Client: My target is a hemerythrin-like domain-containing protein from Azospirillum thermophilum, possibly just one domain of it.

The target sequence is: MDDKCGVSELDGEHRELLTLHNDLVHALLGRASLDLERAFLDTVHHSAALHFRTEGRLIRRTAYARAGEHLADHRRFLAGVLRLRAQATDGPSLCDAALMLRCWLVEHFQEDRDLLDWLRRQARDCL

The starting minibinder, 84 residues long, is: MSPTLRNARVIIRIVRFYLKNGENNDDSFKETIKKVIKIIEKIIEELREEIEKVSEEDQEIYKEVIKVLIKLLKKLRRKLRRLQ

The two are predicted to dock like this:
């Protein structure tokens, strides 16, 4: 697998994000301490931010035509998670945060289909 | 599995993320690492209190988990110092 255009890296980051989110859900169902649950939400947030940095680098490197639109979506996502984090003060609000975060992750991955197709075309053109 | 051992497994997953991705100098990362350090310290203390009350068979599991947590704690403390 030649990953010079970053498709394999992004697929790996998507799997890591989903795994971390699943682990957050398991911590909530297992009734981990509130501090631990909040730290895990922070960790998923940080994982998403790092993923968006990877996408930003690839977007700039390849001059992705929808760059502005996609980067704006990243900013909205991260601002939304900060609001969920501020509201996540007990078990029920943490569960609400995890549910909303899952919906947003799924929505983001659907939007990434266009970016991944673009990157695959760039890989073929660079051969 | 006891609740404390479950919490230990959860915190190990969090710690591995920050050890892998620790070149980020973001204040939010640093603040979460500080919280994680305190959580690990609390989990180690709880494991040490519980180890006296579990079977001899389970004591070996507790000892191994405590060893892992102490190693991770040292790595996190080193990471935090480098970020400052």
């Amino acid at each position: 697998m030649d990953d010079k255009c970053g498709v394999s890296e992004l697929d790996g980051e998507h799997r890591e994000l989903l795994t971390l989110h699943n682990d957050l859900v398991h911590a909530l169902l297992g009734r981990a301490s509130l501090d631990l649950e909040r730290a895990f939400l922070d960790t998923v947030h940080h994982s998403a931010a790092l993923h968006f940095r990877t996408e930003g680098r690839l977007i700039r490197r390849t001059a992705y035509a929808r760059a502005g639109e996609h980067l704006a979506d990243h900013r909205r996502f991260l601002a939304g998670v900060l609001r969920l984090r501020a509201q996540a003060t007990d078990g029920p609000s943490l569960c609400d945060a995890a549910l909303m975060l899952r919906c947003w992750l799924v929505e983001h991955f659907q939007e990434d289909r266009d970016l991944l197709d673009w990157l695959r075309r760039q890989a073929r053109d660079c051969l | 599995m006891s609740p404390t051992l479950r919490n230990a497994r959860v915190i190990i997953r969090i710690v591995r993320f920050y050890l892998k991705n620790g070149e980020n100098n973001d204040d939010s990362f640093k603040e979460t690492i500080k919280k994680v350090i305190k959580i690990i310290e609390k989990i180690i203390e709880e494991l040490r209190e519980e180890i006296e009350k579990v079977s001899e068979e389970d004591q070996e599991i507790y000892k191994e988990v405590i060893k892992v947590l102490i190693k991770l704690l040292k790595k996190l403390r080193r990471k935090l110092r480098r970020l400052q």

How does it sit?

Consultant: The poses and outcomes here come from a model's predictions, not from experiments. The binder lays two helices against a largely helical face of the target. On its first helix, N7, V10, I11 and I14 cover a hydrophobic patch formed by the target's A27, L36, A39 and F40. Further along, F17 lies among the target's L20, T43, H46, S47 and L50, and Y18 hydrogen-bonds to T43 and H46. The binder's R13 and K20 form salt bridges with the target's D23 and E16, respectively. The connecting loop and second helix add contacts around the target's H46, L50, D35 and L36.

Client: What does N7D/V10I do in the first round?

Consultant: It ranks far lower than the start, which remains the incumbent. The binder's N7 rests on the target's L36, and V10 on A27, L36 and F40, but the variant has no reliable placement. A new charge or extra bulk could be unwelcome on this hydrophobic patch; the pair doesn't tell us which.

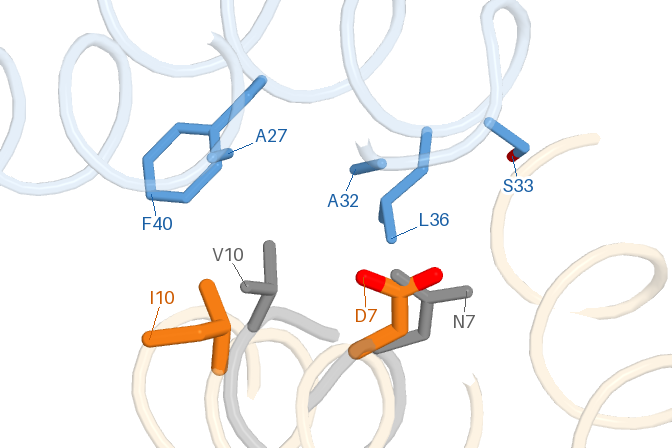
N7D/V10I is laid onto the earlier pose near target A27, L36 and F40, with old side chains gray, new ones orange and target residues blue. In every panel, a dashed line is a polar contact in that particular model; the discussion ignores those that don't recur across predictions.

Client: What about K35F, on the second helix?

Consultant: The modelled interaction gets much weaker. Phenylalanine removes a positive charge near the target's R85 and lies against its D35, R38 and A39. However, the binder's Y18 and S28 both lose their hydrogen bonds to the target's H46, while T32 gains one. The ring may shift the binder enough to outweigh any relief from repulsion.

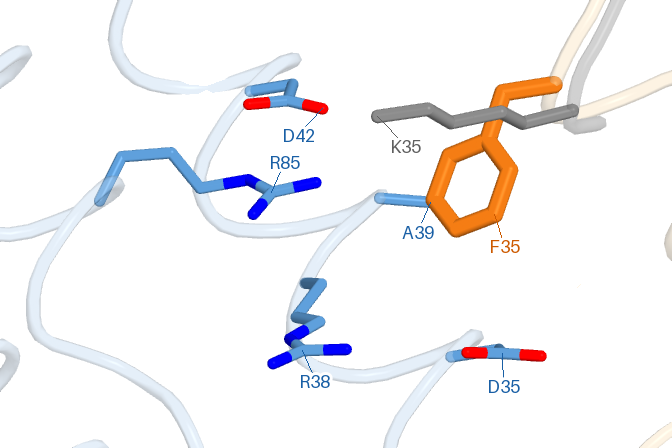
K35F is shown with target D35, R38, A39, D42 and R85.

Client: And N7Y/Y18Q?

Consultant: That is a far poorer predicted binder, with no trustworthy pose. It puts a large ring where the binder meets the target's L36 and removes the ring that reaches T43 and H46. Either mutation could be responsible.

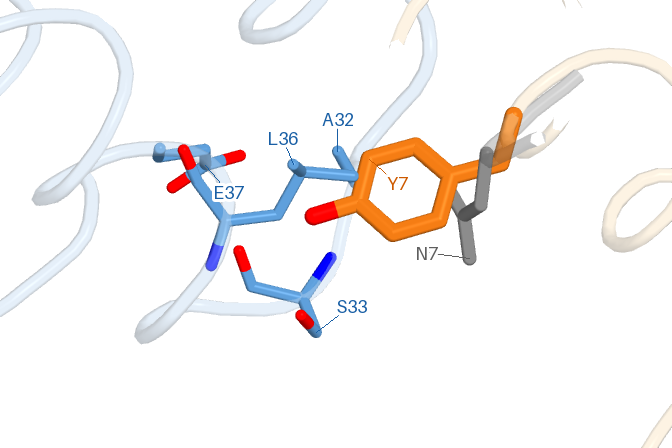
N7Y is laid onto the earlier pose beside target A32, S33, L36 and E37.

Client: How does Y18N fare alone?

Consultant: It ranks far worse. Asparagine keeps a hydrogen bond to the target's T43, but loses tyrosine's bond to H46 and its packing on both residues. The binder's F17 also leaves H46 and L50, and S28 loses its bond to H46, although R6 now touches the target's G30. I infer that tyrosine's reach and ring help organize this whole region.

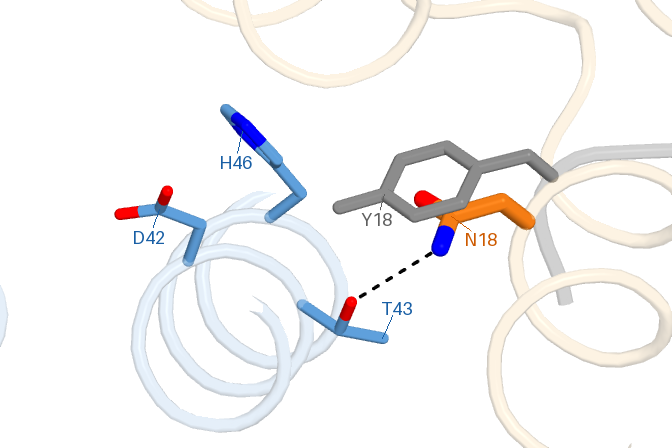
Y18N is shown with target D42, T43 and H46.

Client: What happens with R13H/I14V?

Consultant: It is predicted to impair binding. Histidine still touches and hydrogen-bonds to the target's D23, but arginine's salt bridge is gone. The smaller valine keeps the target's F40 and loses A39, while the binder's V10 comes away from A27 and L36. Both the lost charge pairing and the thinner packing could contribute.

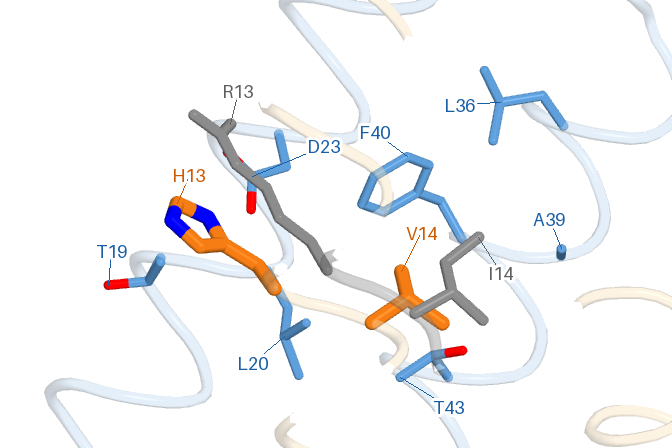
R13H/I14V is shown with target residues including D23, A39 and F40.

Client: And F17L?

Consultant: The design ranks much lower. Phenylalanine spans the target's L20, T43, H46, S47 and L50, whereas with leucine the model cannot place the binder with confidence. Leucine is also hydrophobic, so the site probably needs the size and flat shape of the ring.

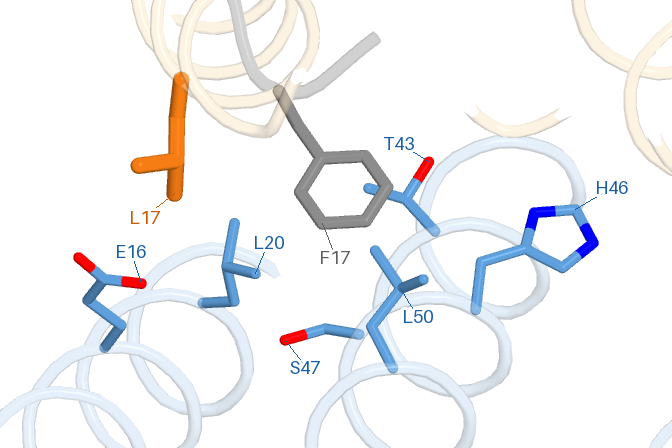
F17L is laid onto the earlier pose among target L20, T43, H46, S47 and L50.

Client: What if they are combined as R13T/F17L?

Consultant: This too is a far poorer predicted binder than the start. The pose changes, with the binder's T13 against the target's L29 and its L17 against C95. They replace the D23 salt bridge and the ring's broad packing, and are evidently no substitute.

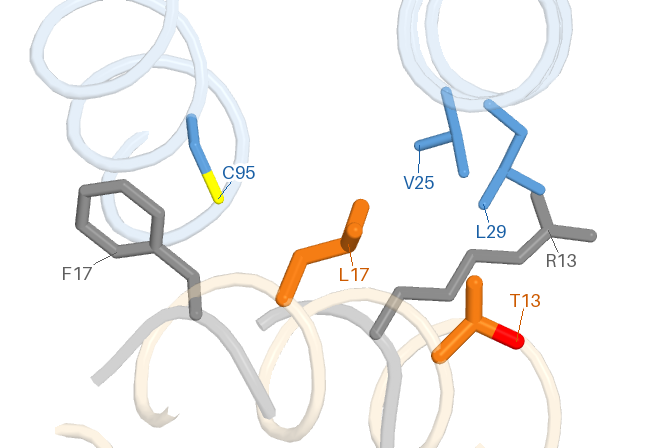
R13T/F17L is shown near target V25, L29 and C95, with the old binder laid onto the new pose.

Client: What does N7L do?

Consultant: It is predicted to impair binding severely. Leucine might seem a natural partner for the target's L36, which asparagine touches, yet no dependable pose emerges. That contact alone doesn't explain it. Since the variants carrying aspartate or tyrosine here also fall away, I suspect the position suits a compact, neutral, polar side chain.

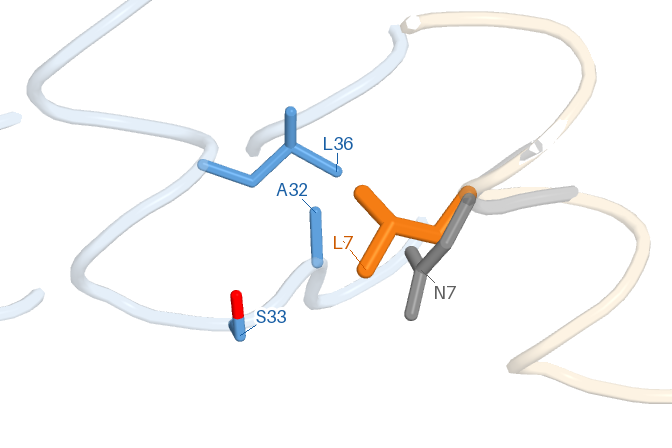
N7L is laid onto the earlier pose beside target A32, S33 and L36.

Client: How about R13A/K35D?

Consultant: It ranks worse. Alanine gives up the salt bridge and only grazes the target's L20 and D23. Aspartate trades the binder's like-charge encounter with the target's R85 for another with D42. New packing, from the binder's N7 onto A32 and S28 onto H46, doesn't compensate, and I can't apportion the loss between the mutations.

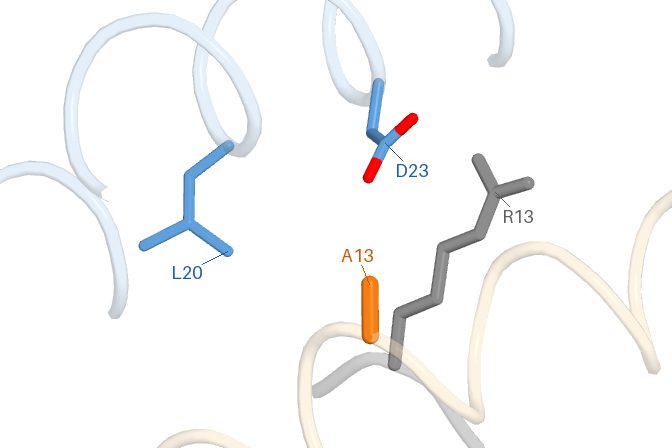
R13A is shown with target L20 and D23.

Client: And K20L/F29Q?

Consultant: The modelled interaction gets far weaker, and the placement becomes uncertain. Leucine cannot form the lysine's salt bridge to the target's E16, and glutamine replaces a ring that lies on the target's H46 and L50. This round doesn't separate the two effects.

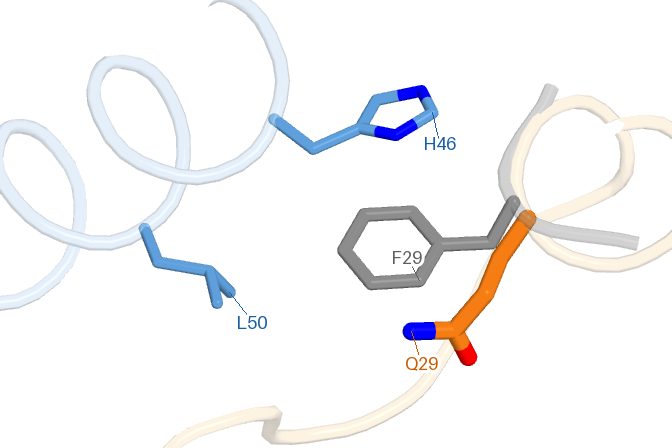
F29Q is laid onto the earlier pose beside target H46 and L50.

Client: What comes of Y18H/N21D?

Consultant: It ranks far below the incumbent. Histidine bonds to the target's T43 but not H46, and lacks tyrosine's packing. In the binder's loop, aspartate loses asparagine's contact with the target's L50, plausibly because a charge suits leucine poorly. The binder's S28 loses its H46 bond too, while R6 picks up G30 and F17 picks up E16. Much of this resembles Y18N, though either mutation may contribute.

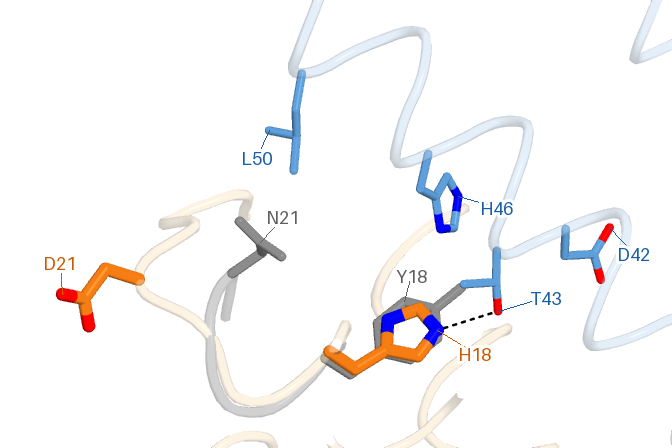
Y18H/N21D is shown with target D42, T43, H46 and L50.

Client: What about I11E?

Consultant: Predicted binding suffers badly. Isoleucine sits against the target's L36, and with glutamate there is no convincing pose. The likely cost is placing a charged, water-seeking group beside a hydrophobic side chain.

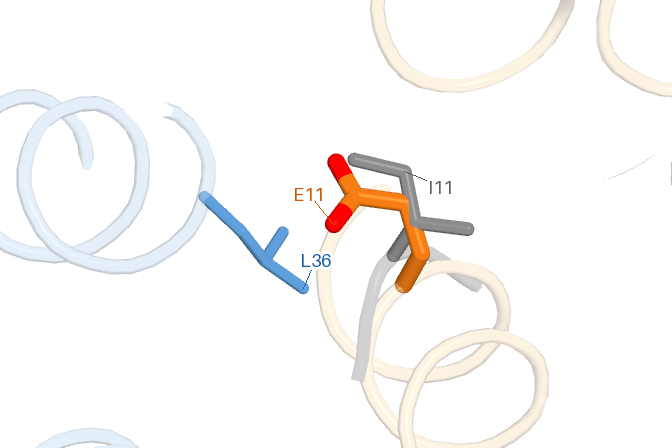
I11E is laid onto the earlier pose beside target L36.

Client: And Y18E/I39V?

Consultant: That ranks much worse. The binder again lacks a reliable pose, so the new contacts are unknown. Glutamate removes the tyrosine that engages the target's T43 and H46, and valine shortens a second-helix side chain resting on its D35 and L36. Losing tyrosine could suffice, judging by Y18N, but valine isn't tested alone.

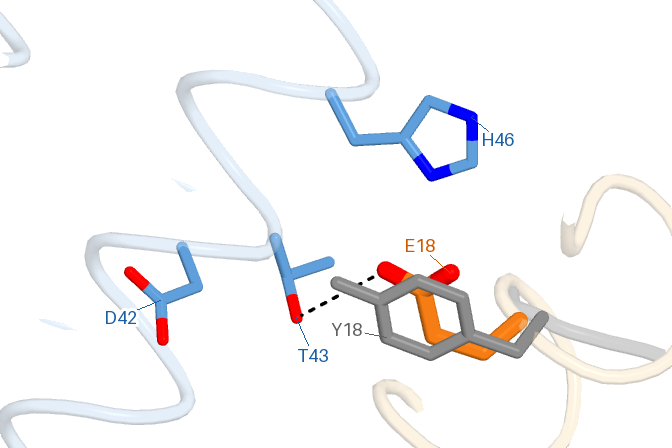
Y18E is shown with target D42, T43 and H46.

Client: How does N7Y/S28T do?

Consultant: It falls far lower in the ranking, so the start is still the incumbent. No pose is secure. Tyrosine adds bulk by the target's L36, and threonine adds a methyl group to the serine that bonds to H46. The other position 7 variants make me suspect tyrosine, without clearing threonine.

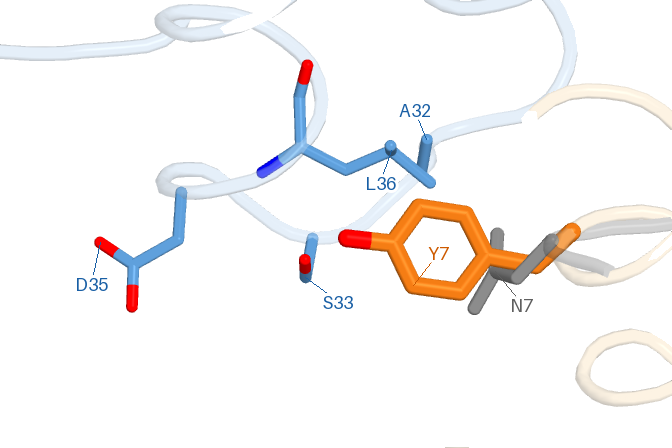
N7Y is laid onto the earlier pose beside target A32, S33, D35 and L36.

Client: What about N21I/F29Q?

Consultant: The modelled interaction gets stronger, and this becomes the incumbent. Isoleucine keeps the loop's contact with the target's L50, now with a hydrophobic side chain. Glutamine stays on the target's H46 but leaves L50. The binder's F17 also leaves L50, and Y18 stops packing on H46 while keeping its hydrogen bonds. Isoleucine may be a better partner for L50, but neither mutation is isolated. F29Q also appears in the much lower-ranked K20L/F29Q, so its accompanying mutation matters.

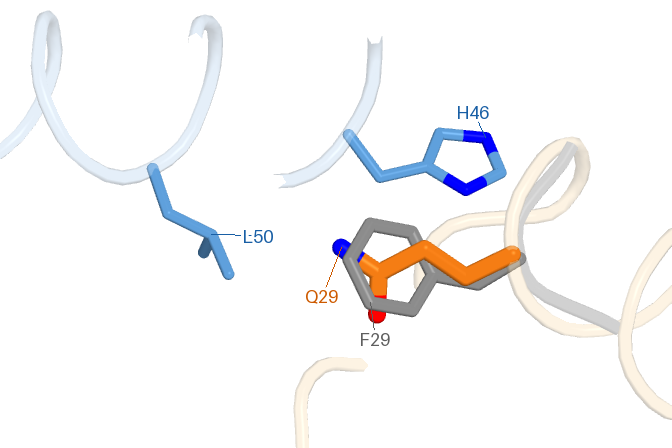
F29Q is shown with target H46 and L50.

Client: And I11A on that background?

Consultant: It is a better predicted binder and takes over as incumbent. Alanine only brushes the target's L36, which isoleucine lay against, but contacts appear elsewhere: the binder's V10 with A32, R13 with F40, and S28 with H46. A smaller side chain may let the binder settle more closely, without the charge that I11E introduces.

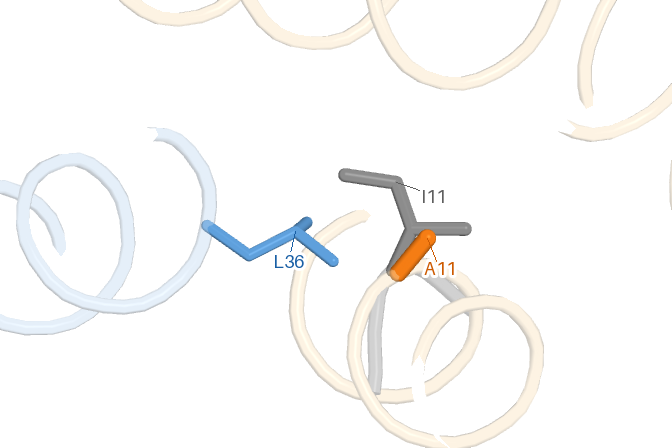
I11A is shown beside target L36.

Client: Which design is best overall?

Consultant: The one carrying I11A/N21I/F29Q. It ranks far higher than the start, and its predicted interface is confident.

Its sequence is: MSPTLRNARVAIRIVRFYLKIGENNDDSQKETIKKVIKIIEKIIEELREEIEKVSEEDQEIYKEVIKVLIKLLKKLRRKLRRLQ

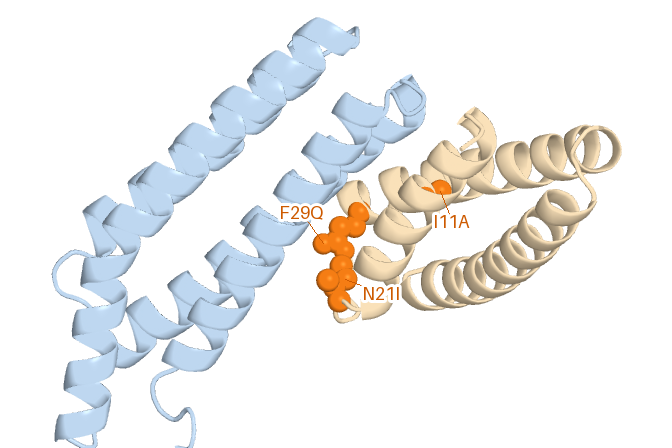
The whole final complex is shown with the target pale blue, the binder pale orange and side chains that differ from the start as orange spheres.

Client: So what does this target want from a binder?

Consultant: The predictions favor an aromatic core on the binder: F17 across the target's L20, T43, H46 and S47, and Y18 hydrogen-bonding to T43 and H46, with S28 also bonding to H46.

At the patch around the target's L36 and F40, they favor hydrophobic V10 and I14, a small uncharged residue at 11, and asparagine at 7. In the final model that asparagine hydrogen-bonds to the backbone of the target's S33, which leucine could not do.

Around the edges, the best design pairs the binder's R13, K20 and D26 with the target's D23, E16 and R53, respectively, though none of these salt bridges is tested alone. It also combines hydrophobic I21 on the target's L50 with polar Q29 on H46.

The predictions argue against shrinking the rings at 17 and 18, putting an acidic residue beside the target's L36, or adding hydrophobic bulk at 7 or 35, even where that removes an apparent charge conflict.